The starting design is a 77-residue minibinder that lays its second helix, its first strand and an adjoining loop against replication factor A protein 3 from Schizosaccharomyces pombe. All structures and binding effects described here are computed, not measured.

Target sequence: MERPTPRVTKDMLPECSGKTVRIVGKANQVEGETAKVDSNGSFDMHLTVDNTLEPNHFYEFVVSVKPDSSVQLLTCVDFGTDIDMEVYQKLVLFSHKYNSLFFE

Starting binder sequence: SAIERAAERIIRNGFSARDIVRVQRRRGNRMSITLVRDGRTLRLEVDDDDEEEEDGDDGFFDRFFSSIRRAARRARQ

Predicted complex (target, then binder):
Amino acid sequence: MERPTPRVTKDMLPECSGKTVRIVGKANQVEGETAKVDSNGSFDMHLTVDNTLEPNHFYEFVVSVKPDSSVQLLTCVDFGTDIDMEVYQKLVLFSHKYNSLFFE
Amino acid sequence: SAIERAAERIIRNGFSARDIVRVQRRRGNRMSITLVRDGRTLRLEVDDDDEEEEDGDDGFFDRFFSSIRRAARRARQ
């Protein structure tokens, strides 16, 4: 099994330079090719030209974190409007605690 | 337990922890969990009936992932 893209919290992003990761959040303040994402905190994300993000929808974003710490969206999955971010953040934290289950 | 049965159902149906796409705390101590793999969806409602011995979501996830680990090892025997 190839390594799946890891899930991270917003606070982990500074340590992900040069990596591709998954993060769940809700896009706010979409302006042109940039969005502010709310994911237990806020970060800026560069969009692709053909992204259409629904208002009030949560997405799982697959992003590339560049060496300069900027975040580039690669693809996303619509998770709907009913995500409990506090519980989801714990899922992410425990996925790192039980890391081997996610790669086997 | 309900957690152990859920973990066994996950493994028996060909899923793994990596396939979890949604978790939601429902009313009471019920956790709603959705897994997706190869176009198949498994939806679970899991009551943690050991509430008194439990530190909320952290305890749930510890027991849940531990149970998945055990079920996966048994399935490989």

On the binder's second helix, F61 and F65 cover a largely hydrophobic helical surface made of target V87, K90, L91, F94, Y98, L101 and F102. Beside them, binder D58 and D62 form salt bridges with target K90 and K97, respectively. Along the first strand, R22 and Q24 hydrogen-bond to the target backbone, while V23 rests against target V87, Y88 and L91. In the loop, A17 touches target L101 and F102. Each design below is made from the best one so far, called the parent.

With V23→M on the binder, predicted affinity increases slightly over the starting design. Valine touches target V87, Y88 and L91, whereas the longer, more flexible methionine keeps only L91. Nearby, binder R26 gains a salt bridge with target D82, but the second helix loses some contacts, so the source of the small gain is unclear. M23 is carried forward.

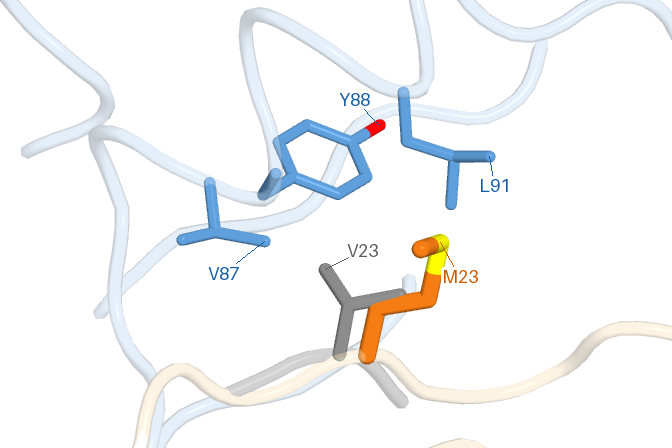
V23→M beside target V87, Y88 and L91, with the old side chain in gray, the new one in orange and target residues in blue. Throughout, dashed lines are the polar contacts of just the one model drawn; only those that persist from model to model count as bonds in the text.

Against the parent, the D58→E design ties on predicted affinity. The longer glutamate still lies against target F94 but gives up the salt bridge to K90. Binder R25 meanwhile pairs with target D84, which may offset that loss. The parent is retained.

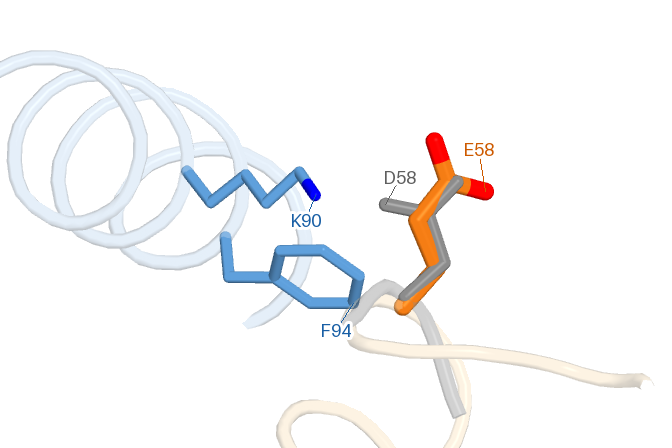
D58→E with target K90 and F94.

If the binder is given R5→A + Q24→F, it is expected to bind worse. Position 5, in the first helix, has no lasting contact with the target in either form. Binder Q24 hydrogen-bonds to the backbone of target D82 and D84, while phenylalanine can only rest against D82 and I83. An aromatic ring may suit this acidic loop poorly, although neither change is tested alone.

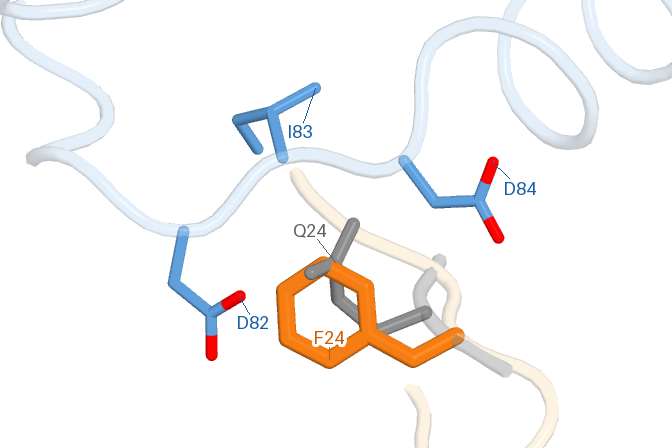
Q24→F with target D82, I83 and D84.

Relative to the parent, Q24→K + R25→Y + D62→E is predicted to bind about the same. K24 trades the backbone hydrogen bonds for a salt bridge with target D82, and Y25 settles against target V87, which arginine only grazes. On the helix, E62 leaves target F94 but preserves the salt bridge to K97 and a hydrogen bond to Y98. These exchanges appear to balance, and none is kept.

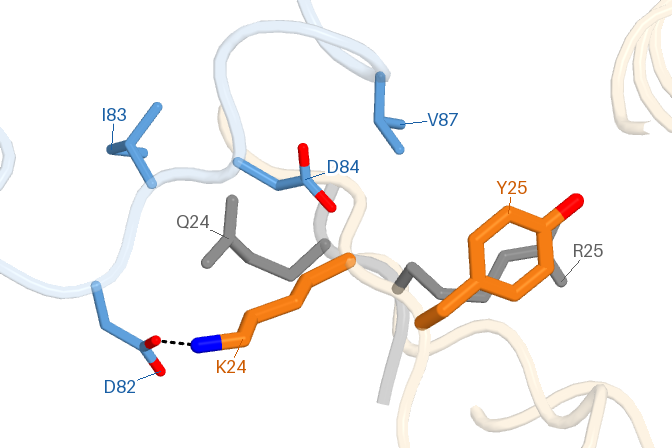
Q24→K + R25→Y with target D82, I83, D84 and V87.

With F65→K on the binder, computed affinity falls far below that of the parent. The phenylalanine sits among target F94, Y98, L101 and F102, whereas the lysine design cannot be placed reliably on the target. The likely cause is that a charged side chain is costly to bury in this hydrophobic cluster and cannot replace the ring's packing.

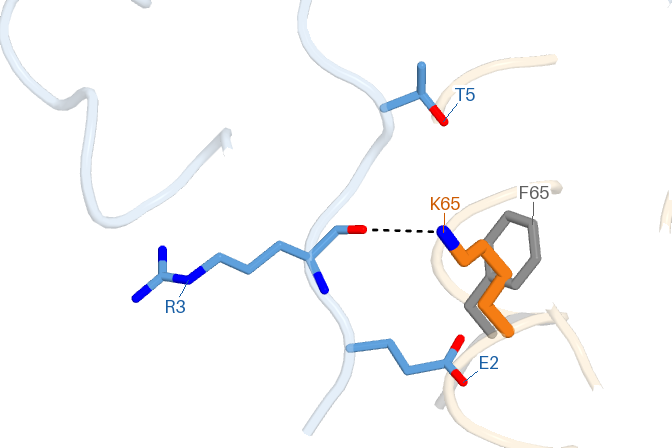
F65→K, with the old binder laid onto the new pose and target E2, R3 and T5 drawn.

Against the parent, D58→F + F65→I loses heavily on predicted affinity. The changes remove both the acid that pairs with target K90 and the ring that fills the hydrophobic cluster, and no dependable binding arrangement emerges. Since D58→E gives up that salt bridge without penalty, suspicion falls on the smaller, branched isoleucine, but the new bulk at position 58 could also contribute.

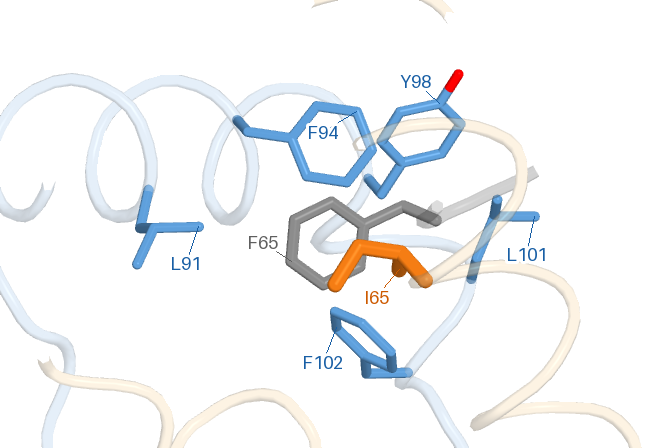
F65→I with target L91, F94, Y98, L101 and F102.

Given F61→L, the binder is expected to bind worse than the parent. Leucine reaches the same target residues, K90 and F94, so the loss may reflect its smaller surface or the absence of a ring beside F94. Binder M23 also loses touch with target L91, and binder A17 with target F102. The parent keeps F61.

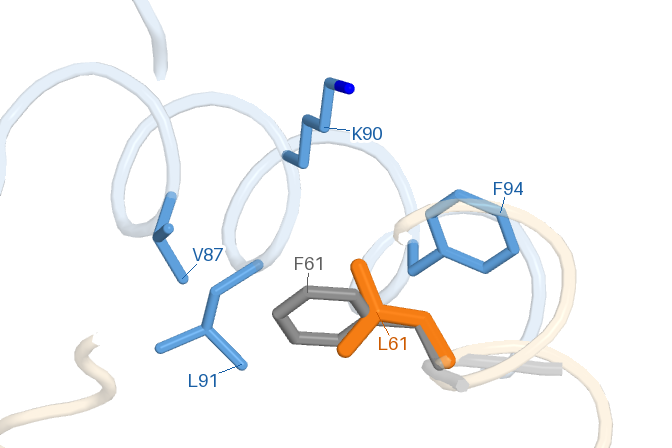
F61→L with target V87, K90, L91 and F94.

Relative to the parent, V21→Q + Q24→N + A72→R is predicted to bind better. On the strand, Q21 lies against target F79, which valine hardly reaches, and the shorter amide of N24 retains the hydrogen bonds to the backbone of target D82 and D84. Late in the second helix, R72 touches target L101 and bonds to the backbone of S100, where alanine makes no persistent contact. The gain cannot be assigned to one change, and all three enter the new parent.

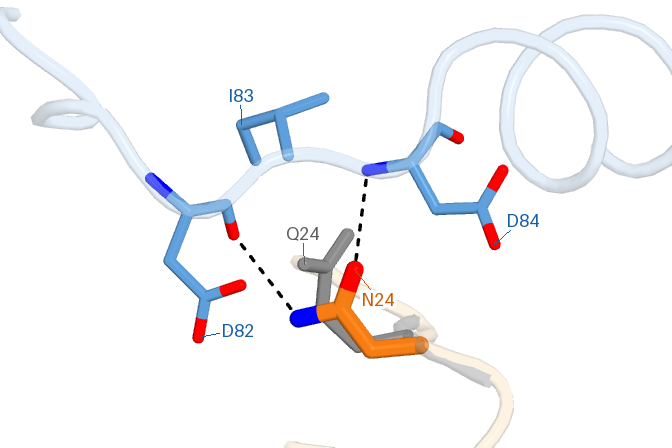
Q24→N with target D82, I83 and D84.

With S66→R on the binder, modelled affinity roughly matches that of the new parent. Arginine keeps serine's hydrogen bond to target Y98 and adds packing against it. However, binder R69 stops touching that tyrosine and binder I68 leaves target L101, so contact seems merely redistributed along the helix. S66 stays.

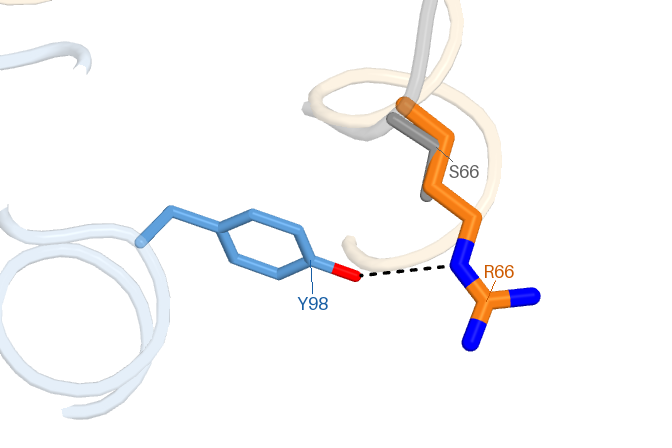
S66→R with target Y98.

Against the parent, the reversion Q21→V ties on predicted affinity. Contact with target F79 becomes marginal again, and binder R72 loses target S100 and L101, while binder R18 gains hydrogen bonds to the backbone of target F102 and F103. This suggests that Q21 is not essential to the earlier gain, though it remains in the parent.

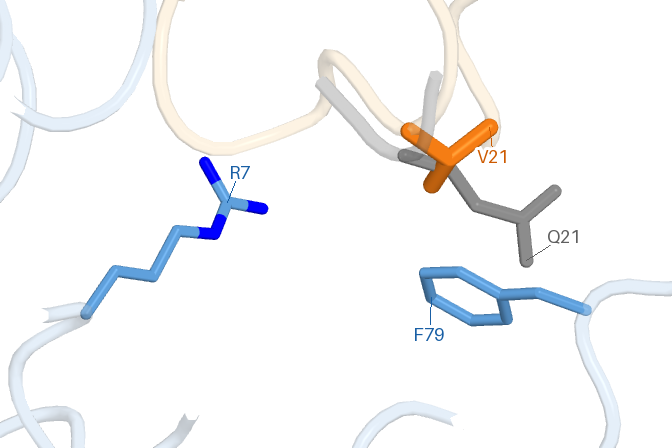
Q21→V with target R7 and F79.

If the binder is given D57→L + G59→R, it is expected to bind better. At position 57 of the second helix, aspartate touches only target K90, whereas leucine spreads across E86, V87 and K90. It plausibly extends the hydrophobic face while removing a negative charge near target E86. Neither glycine nor arginine at position 59 holds a target contact, but replacing glycine may stabilize the helix. The two effects are not separated, and both changes are carried forward.

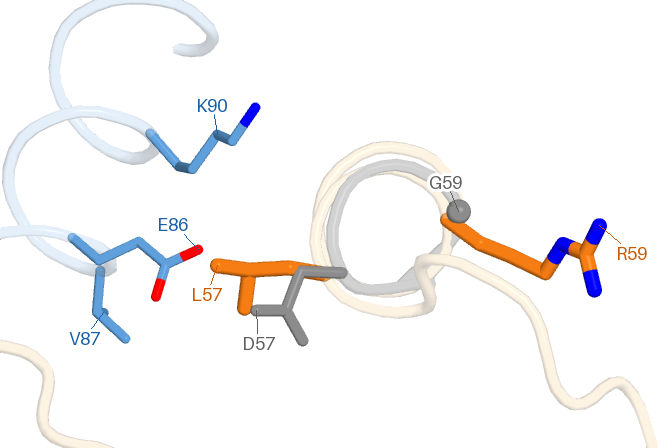
D57→L + G59→R with target E86, V87 and K90.

Relative to this parent, N24→G + D62→W is predicted to bind about equally well. Glycine loses asparagine's hydrogen bonds to the target loop, although the backbone of binder R25 now bonds to target D84. Tryptophan gives up the polar links to target K97 and Y98 and instead covers F94, Y98, L101 and F102. Broader packing may compensate for the lost polar contacts. Neither change is adopted.

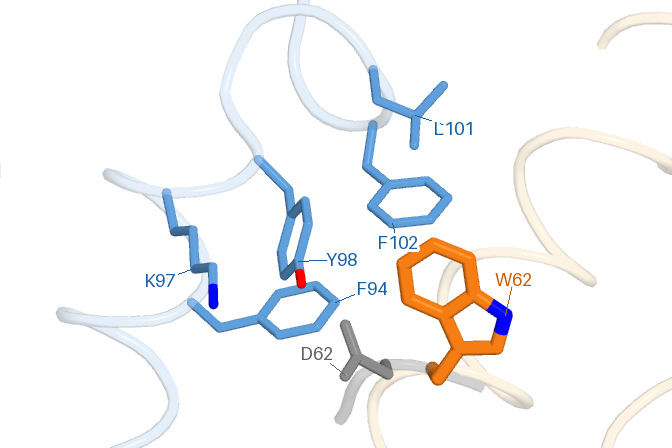
D62→W with target F94, K97, Y98, L101 and F102.

With D62→I on the binder, predicted affinity decreases relative to the parent. Isoleucine stays against target F94 but loses the salt bridge to K97 and the hydrogen bonds to Y98. Unlike glutamate or tryptophan, it appears to offer neither polar partners nor wide coverage in return.

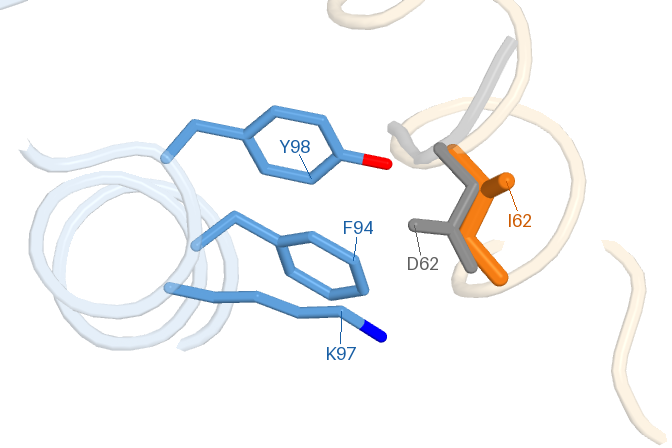
D62→I with target F94, K97 and Y98.

Against the parent, M23→A + D62→E loses by a wide margin on computed affinity. In the parent, M23 touches target L91 and D62 engages target F94, K97 and Y98; the new complex is too uncertain for its contacts to be read. Because E62 is tolerated in an earlier combination, the loss of hydrophobic bulk at position 23 is the likelier cause, although it is not isolated.

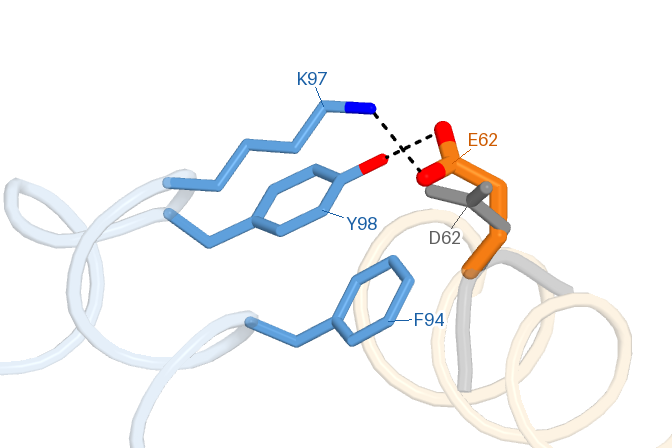
D62→E with target F94, K97 and Y98.

Given A17→M, the binder is expected to bind worse. Methionine keeps the loop's contacts with target L101 and F102, and its backbone adds a hydrogen bond to that of L101. Elsewhere, binder R22 shifts from packing against target F79 toward D82, while binder M23 and L57 lose target L91 and E86, respectively. The larger side chain may alter how the rest of the binder sits.

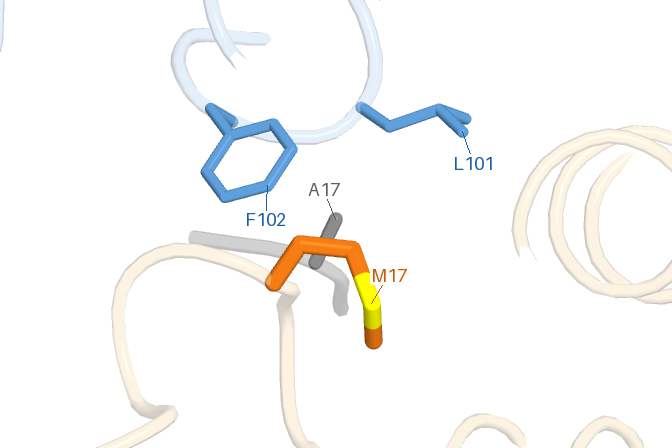
A17→M with target L101 and F102.

Relative to the parent, R22→I is predicted to bind much the same. Isoleucine loses arginine's hydrogen bond to the backbone of target F79, but stays against that residue and also reaches I83. This added packing, with new salt bridges from binder R18 and R37 to target E2, may make up the difference. The parent is unchanged.

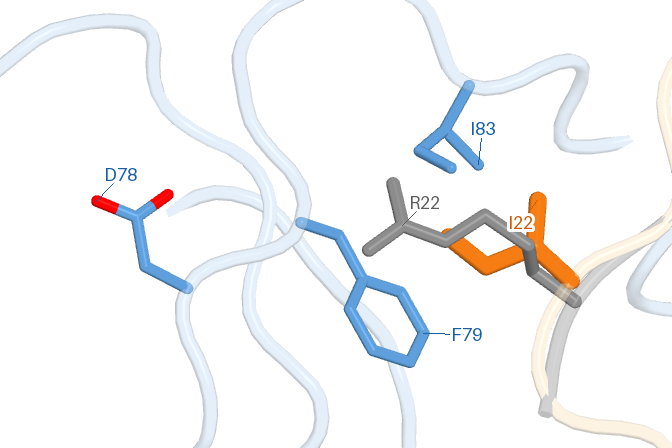
R22→I with target D78, F79 and I83.

With Q21→V + N24→D + G56→D on the binder, modelled affinity is about level with the parent. V21 only brushes target F79, D24 lacks asparagine's hydrogen bonds to the backbone of target D82 and D84, and position 56 makes no stable contact either way. Binder R26 also loses its salt bridge with target D82, and binder M23 its contact with target L91. Binder R22 gains a hydrogen bond to the target backbone, but the contacts do not readily explain the tie. These changes are not kept.

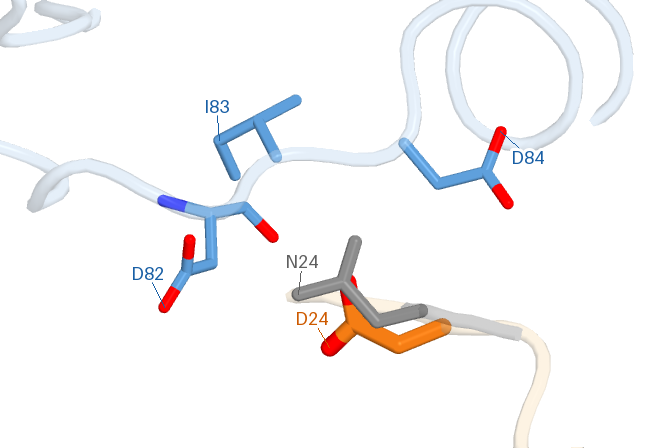
N24→D with target D82, I83 and D84.

The best design overall carries V21→Q + V23→M + Q24→N + D57→L + G59→R + A72→R. It is predicted to bind far better than the starting design, and its interface is modelled with confidence.

Final binder sequence: SAIERAAERIIRNGFSARDIQRMNRRRGNRMSITLVRDGRTLRLEVDDDDEEEEDGLDRFFDRFFSSIRRARRRARQ

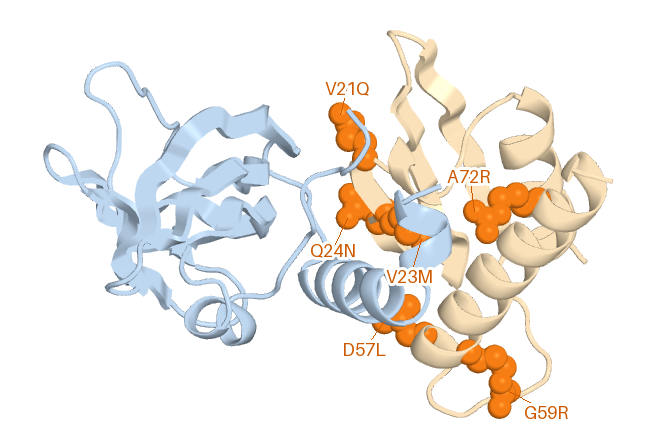
The final complex, with the target in pale blue, the binder in pale orange and the side chains that differ from the start as orange spheres.

The predictions favor a binder that covers the target's hydrophobic helical surface with aromatic side chains: phenylalanine at binder position 65 among target F94, Y98, L101 and F102, and another at position 61 beside target K90 and F94. Methionine at position 23, facing target L91, is slightly preferred to valine. Leucine at 57, introduced together with arginine at 59, extends the covered surface toward target E86 and V87. Position 62 appears to need a side chain that engages target Y98, either an acid that also pairs with K97 or a broad ring, and position 17 fares better as alanine than as methionine.

The edges are more permissive. Binder positions 21, 22, 58 and 66 each accept a single change with little predicted effect. Asparagine at 24 bonds to the backbone of the target's acidic loop, although several combinations do without those bonds, and the contacts of binder R72 do not persist in the final complex. The predictions argue against lysine at 65, leucine at 61, isoleucine at 62 and methionine at 17. On the weaker evidence of combined changes, they also disfavor isoleucine at 65, alanine at 23 and phenylalanine at 24.